# Antibody contacts on a regulator of ribonuclease activity B domain

Target sequence: MFGLFKKKSASPKNDGVRKALAAHGDDGTLVRHVIHFAYPLDDRDPGDKDAARAIVNDEIEVTYTETDDSPGIVFEHYREVASGGFDDLTNRLEDRLATIGWDYDGWECAVATGVQE

Starting antibody Fv: VH: QVQLVQSGGEVKKPGASVKVSCKASGYTFTNLPVSWVRQAPGQGLEWMGWILPKNGITNYEQKFQGRVTMTTDTSTGTAYMELRSLTSDDTAVYYCARGDRDDEDVSNPGAFGVWGQGTTVTVSS VL: DIQLTQSPDSLAVSLGERATINCKSSQSLGLFQGLGGYLAWYQQKPGQPPKLLIYWASTRASGVPDRFSGSGSGTDFTLTISSLQAEDVAVYYCQQSFMYPWTFGGGTKVDIK

A model of the two together, with the target as the first chain:
């Protein structure tokens, strides 16, 4: 299809993190611990956290680790971070959380290298 | 109460293999990796690798690649580490370990809040 | 591999006084500074497994007394025991989990003077 070009990146934010990983020899393809952050744009009542968690739970299985005092949520799981599926996930989280006034703030991980079987 | 309970100590000859067990209780075993760390007599700690029970994915430290096999039995909540082709340099206390002790809160899986009691492996002729 | 150099190798501190242990990394222990660094501190007594004190450089593990604190970022990290107690006599290790292989410092033995 000549007239339709795929843009360089579906997720410029994720490309930025992957570039930092690549500087350490990590191409993002190994399974690693991934930590995600989301926060309300305004402070909300406790029901907003439950709504945000419901959105996340609908997309992925995670463990929640935010403190009770945090206005946001922190959620964690194990996966690779190089695939189009990962970008699809983070884009869906961003879009869906925005519908309830929440900002998907991104993700972080340590460097994963070596052999994984 | 979160616990990791390991199998008893072993004496092995060079060239043999050892398989250490680590029985987990008090948390959701499948969702959190189990790491193995060893400590030679009078020396520091050495990370060997981890296994994620949910899908059996392992990540081994390079020096052990090819000599170590980590497995789990999710029906019993037990992790195993087998080390083959033993030498006297493998004499150590072997620990299984997992992230933070208080519950399933694992914000840094490489920060070990829960440890087994250790299994002494002695390799001598 | 990331090397962690602890100093001093040993120290003796009077009961109730401050003990300070340093850990220097051969390279930065994080991609970004959001989590403070992938550095942990452990206490180990003879015949026991290590006990986690601090993770993410400065976050105290649950149940660890307030006299233990961690600080630092990048490559330079410190464990402080603000008022040494008799039960704090042990070997202390720093450990990084930023990059495989995960590595430990050589340890610092703390005794009562």
């Amino acid at each position: 299809m000549f007239g339709l070009f795929k843009k360089k990146s579906a997720s410029p934010k994720n490309d930025g993190v992957r570039k930092a990983l690549a500087a350490h020899g990590d191409d993002g393809t190994l399974v690693r611990h991934v930590i995600h952050f989301a926060y309300p744009l305004d402070d909300r009542d406790p029901g907003d956290k439950d709504a945000a968690r419901a959105i996340v739970n609908d997309e992925i299985e995670v463990t929640y680790t935010e403190t009770d005092d945090s206005p946001g949520i922190v959620f964690e799981h194990y996966r690779e971070v190089a695939s189009g599926g990962f970008d699809d996930l983070t884009n869906r989280l961003e879009d869906r959380l925005a519908t309830i006034g929440w900002d998907y703030d991104g993700w972080e991980c340590a460097v994963a290298t070596g052999v994984q079987e | 109460q979160v616990q990791l309970v390991q199998s008893g100590g072993e004496v092995k000859k060079p060239g043999a293999s050892v398989k250490v067990s680590c029985k987990a209780s008090g948390y959701t075993f499948t969702n959190l990796p189990v790491s193995w760390v060893r400590q030679a007599p009078g020396q520091g700690l050495e990370w060997m690798g981890w296994i994620l029970p949910k899908n059996g994915i392992t990540n081994y430290e390079q020096k052990f690649q090819g000599r170590v096999t980590m497995t789990t039995d999710t029906s019993t909540g037990t992790a195993y580490m087998e080390l083959r082709s033993l030498t006297s340099d493998d004499t150590a206390v072997y620990y299984c370990a997992r992230g933070d002790r208080d519950d399933e809160d694992v914000s840094n899986p490489g920060a070990f809040g829960v440890w087994g009691q250790g299994t002494t492996v002695t390799v001598s002729s | 591999d990331i090397q962690l150099t602890q100093s001093p190798d040993s120290l003796a501190v009077s009961l109730g006084e401050r003990a300070t242990i340093n850990c220097k990394s051969s390279q930065s222990l994080g991609l970004f500074q959001g989590l403070g660094g992938y550095l942990a501190w452990y206490q180990q007594k003879p015949g026991q497994p290590p006990k986690l004190l601090i993770y993410w450089a400065s976050t105290r593990a649950s149940g660890v007394p307030d006299r233990f604190s961690g600080s630092g970022s990048g490559t330079d990290f410190t464990l402080t025991i603000s008022s040494l107690q008799a039960e704090d006599v042990a070997v202390y290790y720093c450990q990084q989990s930023f990059m495989y292989p995960w590595t430990f410092g050589g340890g610092t033995k703390v005794d009562i003077k």

The target is a regulator of ribonuclease activity B domain-containing protein from Alphaproteobacteria. The starting light chain (LC) covers helical residues V17 to H24, strand residues I35 and F37, and the loop from A110 to A112. The heavy chain (HC) meets V31, H33 and Y78 on the strands and reaches E61, Q116 and E117.

Antibody residues always carry HC or LC and are numbered sequentially along each chain; unprefixed residues are the target's. All structures and changes in binding come from computation, not experiment. Each candidate is compared with the parent, the best design up to that point.

## The A110 loop and the strand face

The first candidate combines LC Y38T and LC F98H. The tyrosine rests on A110 and hydrogen-bonds to its backbone, while the phenylalanine lies against H24, A110 and V111 and forms a backbone hydrogen bond with V111. Predicted affinity falls sharply, and no reliable pose emerges. Threonine probably lacks the tyrosine's reach, and histidine is more polar than phenylalanine, but the two effects cannot be separated.

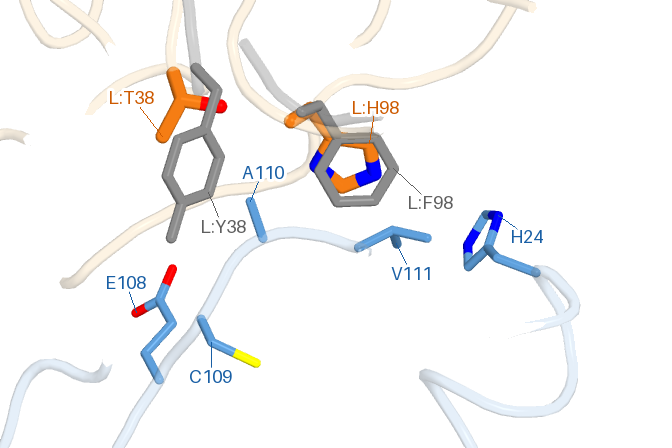
LC F98H and LC Y38T, laid onto the parent's pose near H24, A110 and V111, with old side chains gray, new ones orange and target residues blue. Dashes in these pictures mark polar contacts in a single prediction; the text counts only contacts that most of the models share.

LC Y38S revisits that tyrosine, alongside HC W50Y, whose tryptophan only grazes V31 and Q116. This candidate ranks far lower, and its placement is uncertain. Loss of the ring at A110 is a plausible shared cause.

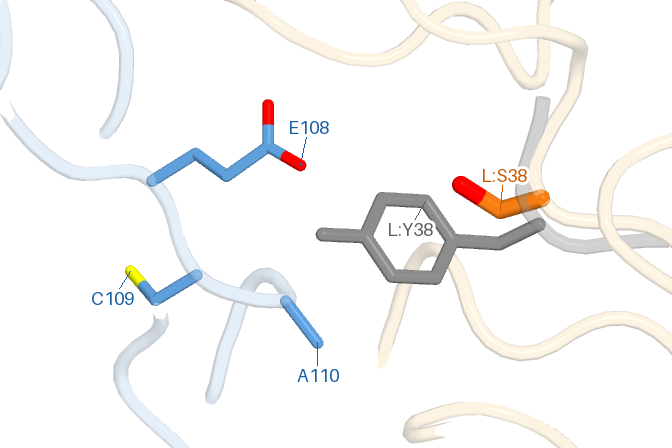
LC Y38S beside E108, C109 and A110.

HC L52W enlarges a leucine lying on Y78, and HC D105E lengthens an aspartate with no stable contact. Predicted affinity is essentially unchanged, so the parent stays. The tryptophan covers V31 as well as Y78, and the glutamate brushes Y64. There appears to be room here, without a net reward for filling it.

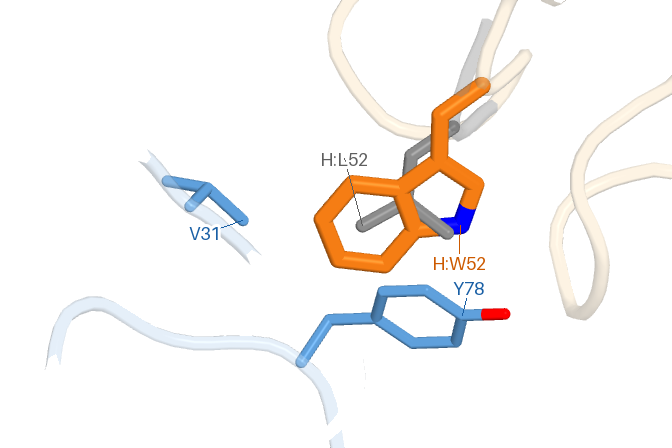
HC L52W with V31 and Y78.

HC S107K replaces a serine that skims H33, I35, T65 and E76, while LC F98S removes the ring beside V111. The pair is expected to reduce affinity greatly and yields no dependable pose. Serine offers little nonpolar surface, although the lysine may also be responsible.

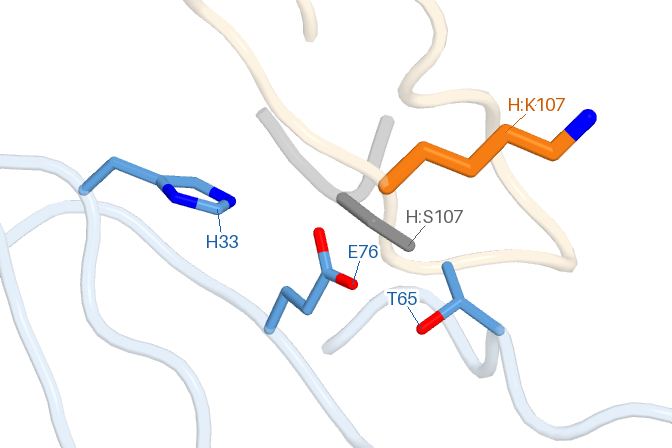
HC S107K, laid onto the parent's pose near H33, T65 and E76.

Next, LC F98T accompanies HC P109Y, which replaces a proline set against H33 and Y78. The candidate ranks much worse, again without a settled pose. Any of the LC F98 replacements could in principle make the backbone bond to V111, so the ring may be what holds that backbone in place. Losing the proline could also loosen the HC loop.

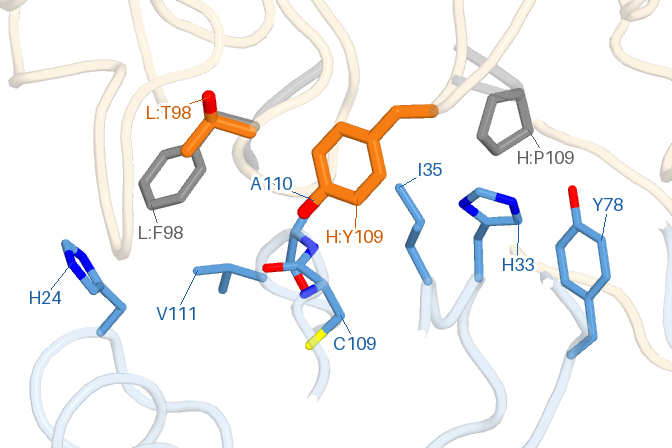
HC P109Y and LC F98T, laid onto the parent's pose near H33, Y78, A110 and V111.

HC S107F returns to the lightly touching serine, together with LC Q33E at a position with no lasting target contact. Predicted affinity rises, and both swaps enter the parent. The phenylalanine lies against H33, T65 and E76, while the glutamate stays free. The ring filling underused space is the likelier explanation, though neither swap is tested alone.

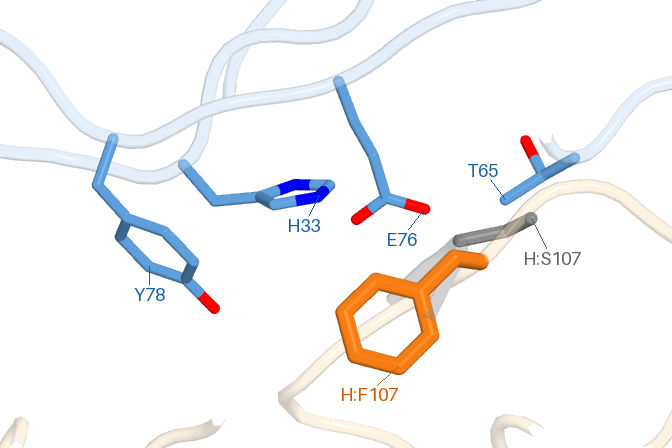
HC S107F among H33, T65, E76 and Y78.

## The helix and the heavy-chain loops

LC L31F enlarges a leucine resting on A20 and L21, and HC L32E changes one that makes no regular contact. This candidate ranks higher and becomes the parent. The ring extends to H24 and V111, while the glutamate remains off the target. Elsewhere, HC D105 gains hydrogen bonds to T65 and T67, but HC F107 leaves T65, HC P109 leaves Y78 and LC F32 leaves V17. Broader helix coverage may help, but so much rearrangement obscures the cause.

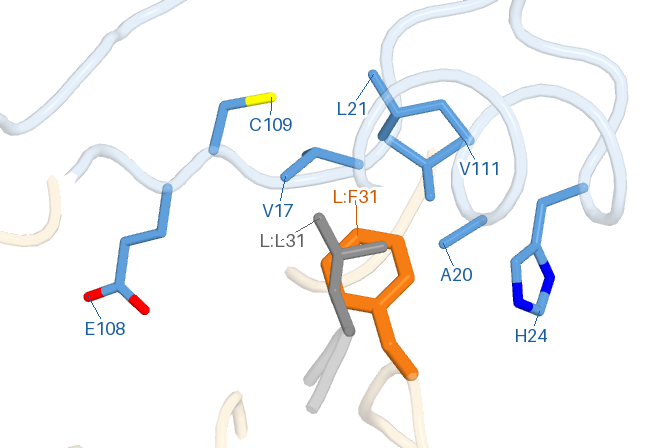
LC L31F against A20, L21, H24 and V111.

HC L52I alters the leucine on Y78, and LC G30A adds a methyl group at a position out of contact. Predicted affinity decreases steeply. The isoleucine still meets Y78, the alanine makes no stable contact, HC F107 gains packing on E76, and HC D105 loses a bond to T67. These modest changes do not explain so large a drop.

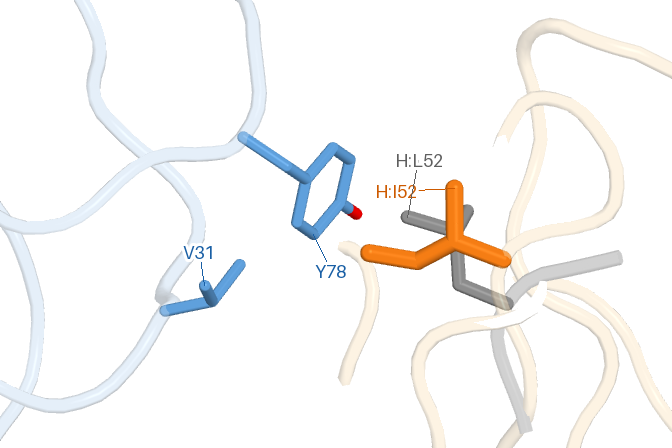
HC L52I with V31 and Y78.

Another candidate replaces two glycines: HC G56V, which grazes E117, and LC G30H, which is clear of the target. It ranks level with the parent and is not kept. Neither new side chain gains a real contact. HC D105 loses its bonds to T65 and T67, perhaps offset as HC R101 reaches T63, HC V106 reaches I35 and LC Y38 bonds to E108. Tolerance of histidine suggests that LC position 30 does not strictly require glycine.

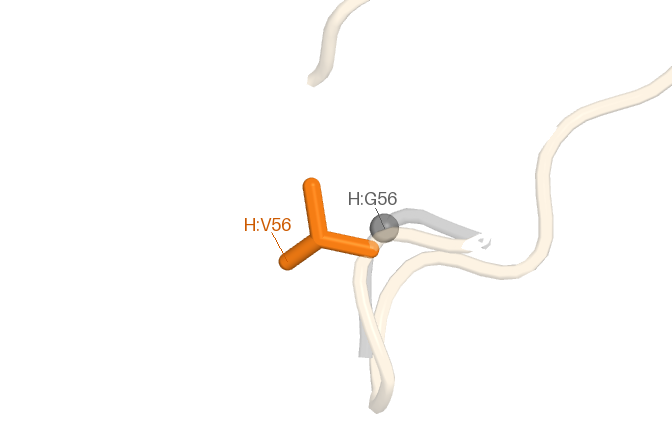
HC G56V, with no target residue close enough to draw.

HC V106T places a hydroxyl in a side chain touching F37, and LC Y38Q replaces the ring on A110. The candidate ranks far worse and cannot be placed with confidence. Both swaps make a packing residue more polar, which probably suits these nonpolar partners poorly.

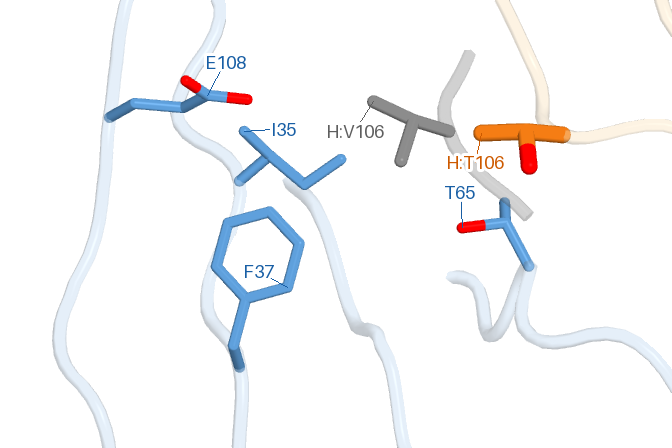
HC V106T near I35, F37, T65 and E108.

HC F107V shrinks the ring on H33, while LC S97E changes a serine just touching A110. A large fall in predicted affinity follows. The valine only skims H33 and E76, and the glutamate remains marginal at A110. HC V106 gains I35, but HC D105 loses its hydrogen bonds. The result fits a preference for a ring at HC position 107, although the added charge could contribute.

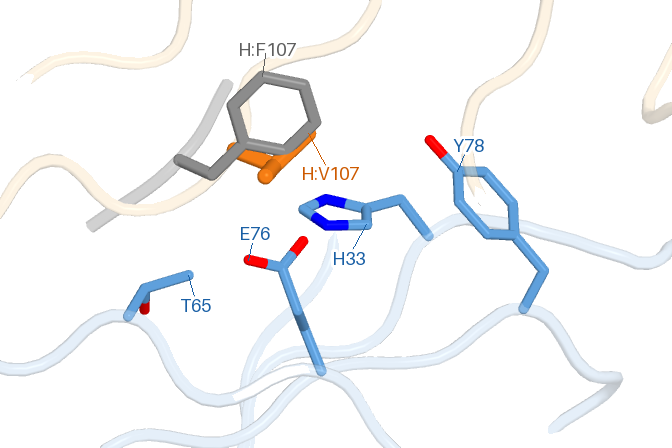
HC F107V among H33, T65, E76 and Y78.

HC D105Y replaces the aspartate bonded to T65 and T67, and HC P109S replaces the proline on H33. Together they are expected to reduce affinity substantially. The tyrosine hardly reaches T65, whereas the serine keeps touching H33 and hydrogen-bonds to it. HC F107 moves from H33 to F37, which HC V106 leaves. The proline may help shape this loop, since the aspartate's bonds were lost earlier at no net cost.

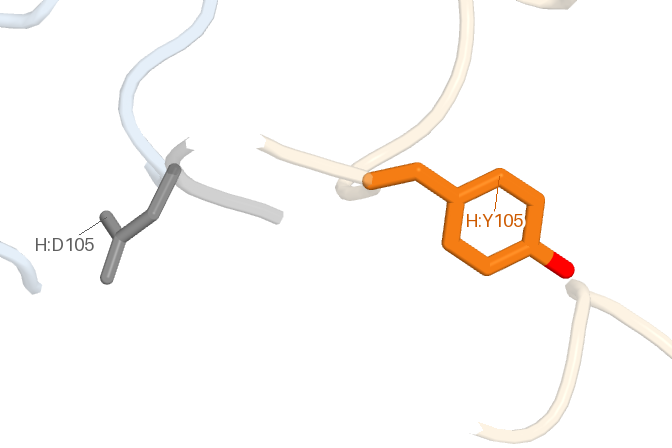
HC D105Y, with the parent laid onto the new pose and no target residue close enough to draw.

## The first light-chain loop and the edges of the site

LC F31L restores leucine in place of the ring spanning A20, L21, H24 and V111, and LC G34R adds a side chain where glycine makes no stable contact. Predicted affinity increases, and both swaps are carried forward. The arginine lies on F37 and forms a salt bridge with the target's D105, while the leucine keeps only A20 and L21. HC V106 gains I35 and V74, HC P109 regains Y78, and HC D105 loses its hydrogen bonds. Arginine plausibly helps by pairing a long packing surface with a complementary charge, though its contribution is not isolated.

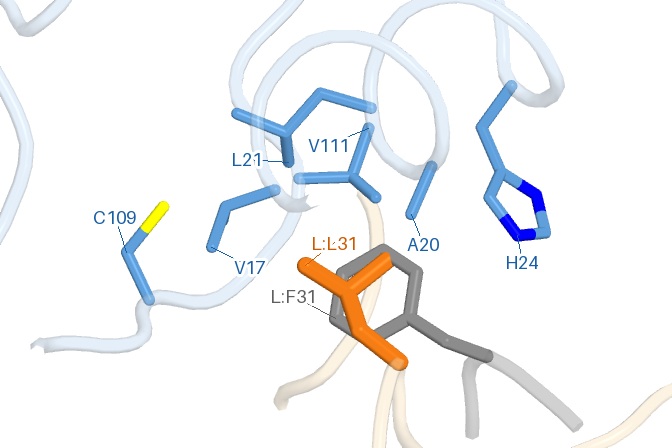
LC F31L near A20, L21, H24 and V111.

HC N31Q lengthens an asparagine grazing Y78. It comes with LC Y38R, at a tyrosine that now bonds to E108 as well as holding A110. The candidate ranks much lower. The glutamine meets V62, and the arginine bonds to H33 and lies along C109 and A110. The tyrosine's hydrogen bonds vanish, as does packing by HC L52 on Y78, HC V106 on I35 and LC L35 on E108. Length alone seems not to replace the tyrosine.

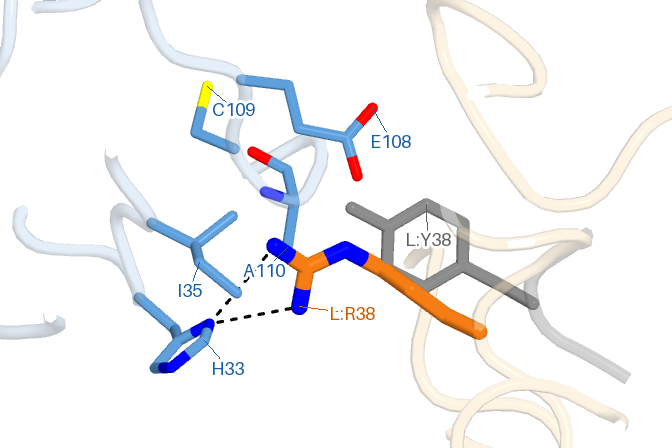
LC Y38R among H33, I35, E108, C109 and A110.

HC I57N changes an isoleucine resting on V31 and Q116, while HC E104R reverses a charge at the fringe of T65, E66 and T67. Predicted affinity falls markedly, and the pose shifts. The asparagine loses contact, and the arginine merely brushes T63, Y64 and E66. Despite new LC packing on C109 and H33, HC P33 and HC L52 leave Y78, and HC T58 loses its backbone bond to E117. Removing a hydrophobic anchor may unseat this side of the antibody.

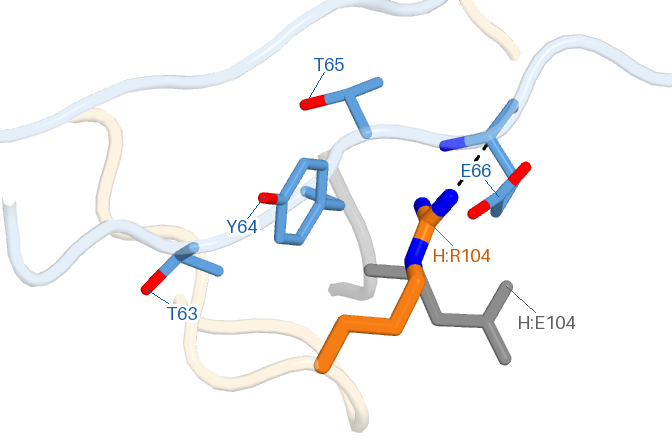
HC E104R near T63, Y64, T65 and E66, with the parent laid onto the new pose.

HC I57L varies the same isoleucine, and LC Y100F removes the hydroxyl from a ring on A112. The candidate ranks about the same, leaving the parent in place. Both residues keep their partners, while HC W50 gains Y78 and HC F107 loses H33. Nonpolar bulk appears sufficient at both swapped positions.

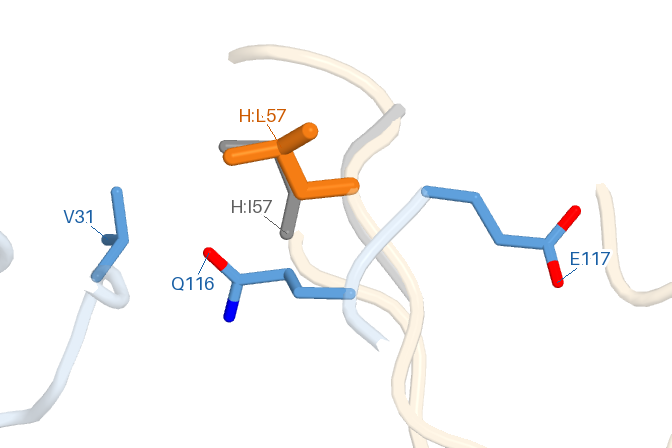
HC I57L with V31, Q116 and E117.

LC F32L replaces the ring on V17, paired with LC Y38Q at the tyrosine bonded to E108 and A110. This candidate ranks far below the parent. The leucine meets E108 instead of V17, the glutamine scarcely touches A110, and LC F98 also loses A110. Every replacement of LC Y38 accompanies a large predicted loss, which implicates the tyrosine even though each comes with another swap.

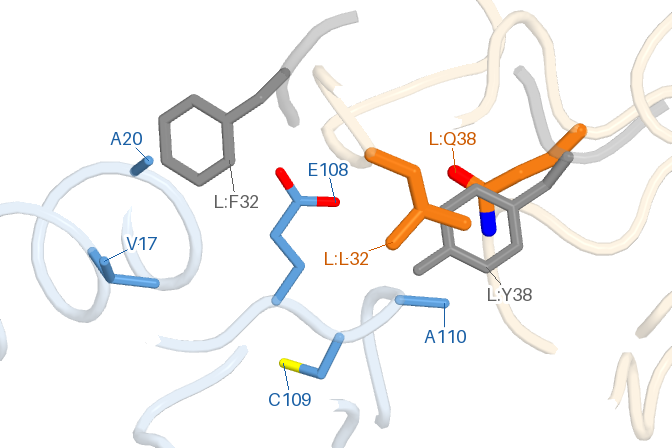
LC Y38Q and LC F32L near V17, A20, E108 and A110.

## What the predictions favor

The best design carries HC L32E, HC S107F, LC Q33E and LC G34R, with LC L31 restored. It ranks far better than the start, and its modelled interface is confident.

Final antibody Fv: VH: QVQLVQSGGEVKKPGASVKVSCKASGYTFTNEPVSWVRQAPGQGLEWMGWILPKNGITNYEQKFQGRVTMTTDTSTGTAYMELRSLTSDDTAVYYCARGDRDDEDVFNPGAFGVWGQGTTVTVSS VL: DIQLTQSPDSLAVSLGERATINCKSSQSLGLFERLGGYLAWYQQKPGQPPKLLIYWASTRASGVPDRFSGSGSGTDFTLTISSLQAEDVAVYYCQQSFMYPWTFGGGTKVDIK

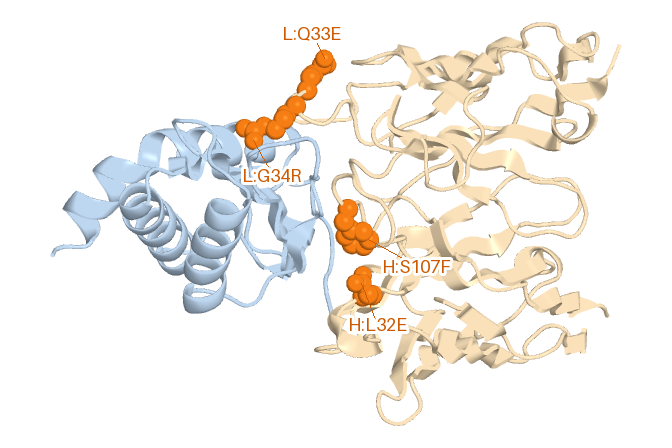
The final complex, with the target pale blue, the antibody pale orange and side chains that differ from the start shown as orange spheres.

Because the swaps come in pairs, preferences at single positions remain inferences. The predictions most consistently favor LC Y38, with its ring on A110 and hydrogen bonds to E108 and the A110 backbone, and LC F98 against H24, A110 and V111. On the strands, they favor an aromatic HC F107 at H33 and E76, the rigid HC P109 at H33 and Y78, and a nonpolar HC V106 at I35 and V74. At the edge, they favor the long, positive LC R34 across F37 and the target's D105.

Hydrophobic side chains suit LC positions 31 and 32 on the helix, HC position 57 at V31 and Q116, and LC position 100 at A112. At HC position 52, leucine or tryptophan appears safer than isoleucine. The changes to avoid are replacing LC Y38, putting smaller or more polar residues at LC F98, shrinking HC F107, removing HC P109 and making the hydrophobic anchors polar. New hydrogen bonds elsewhere do not appear to compensate for such losses.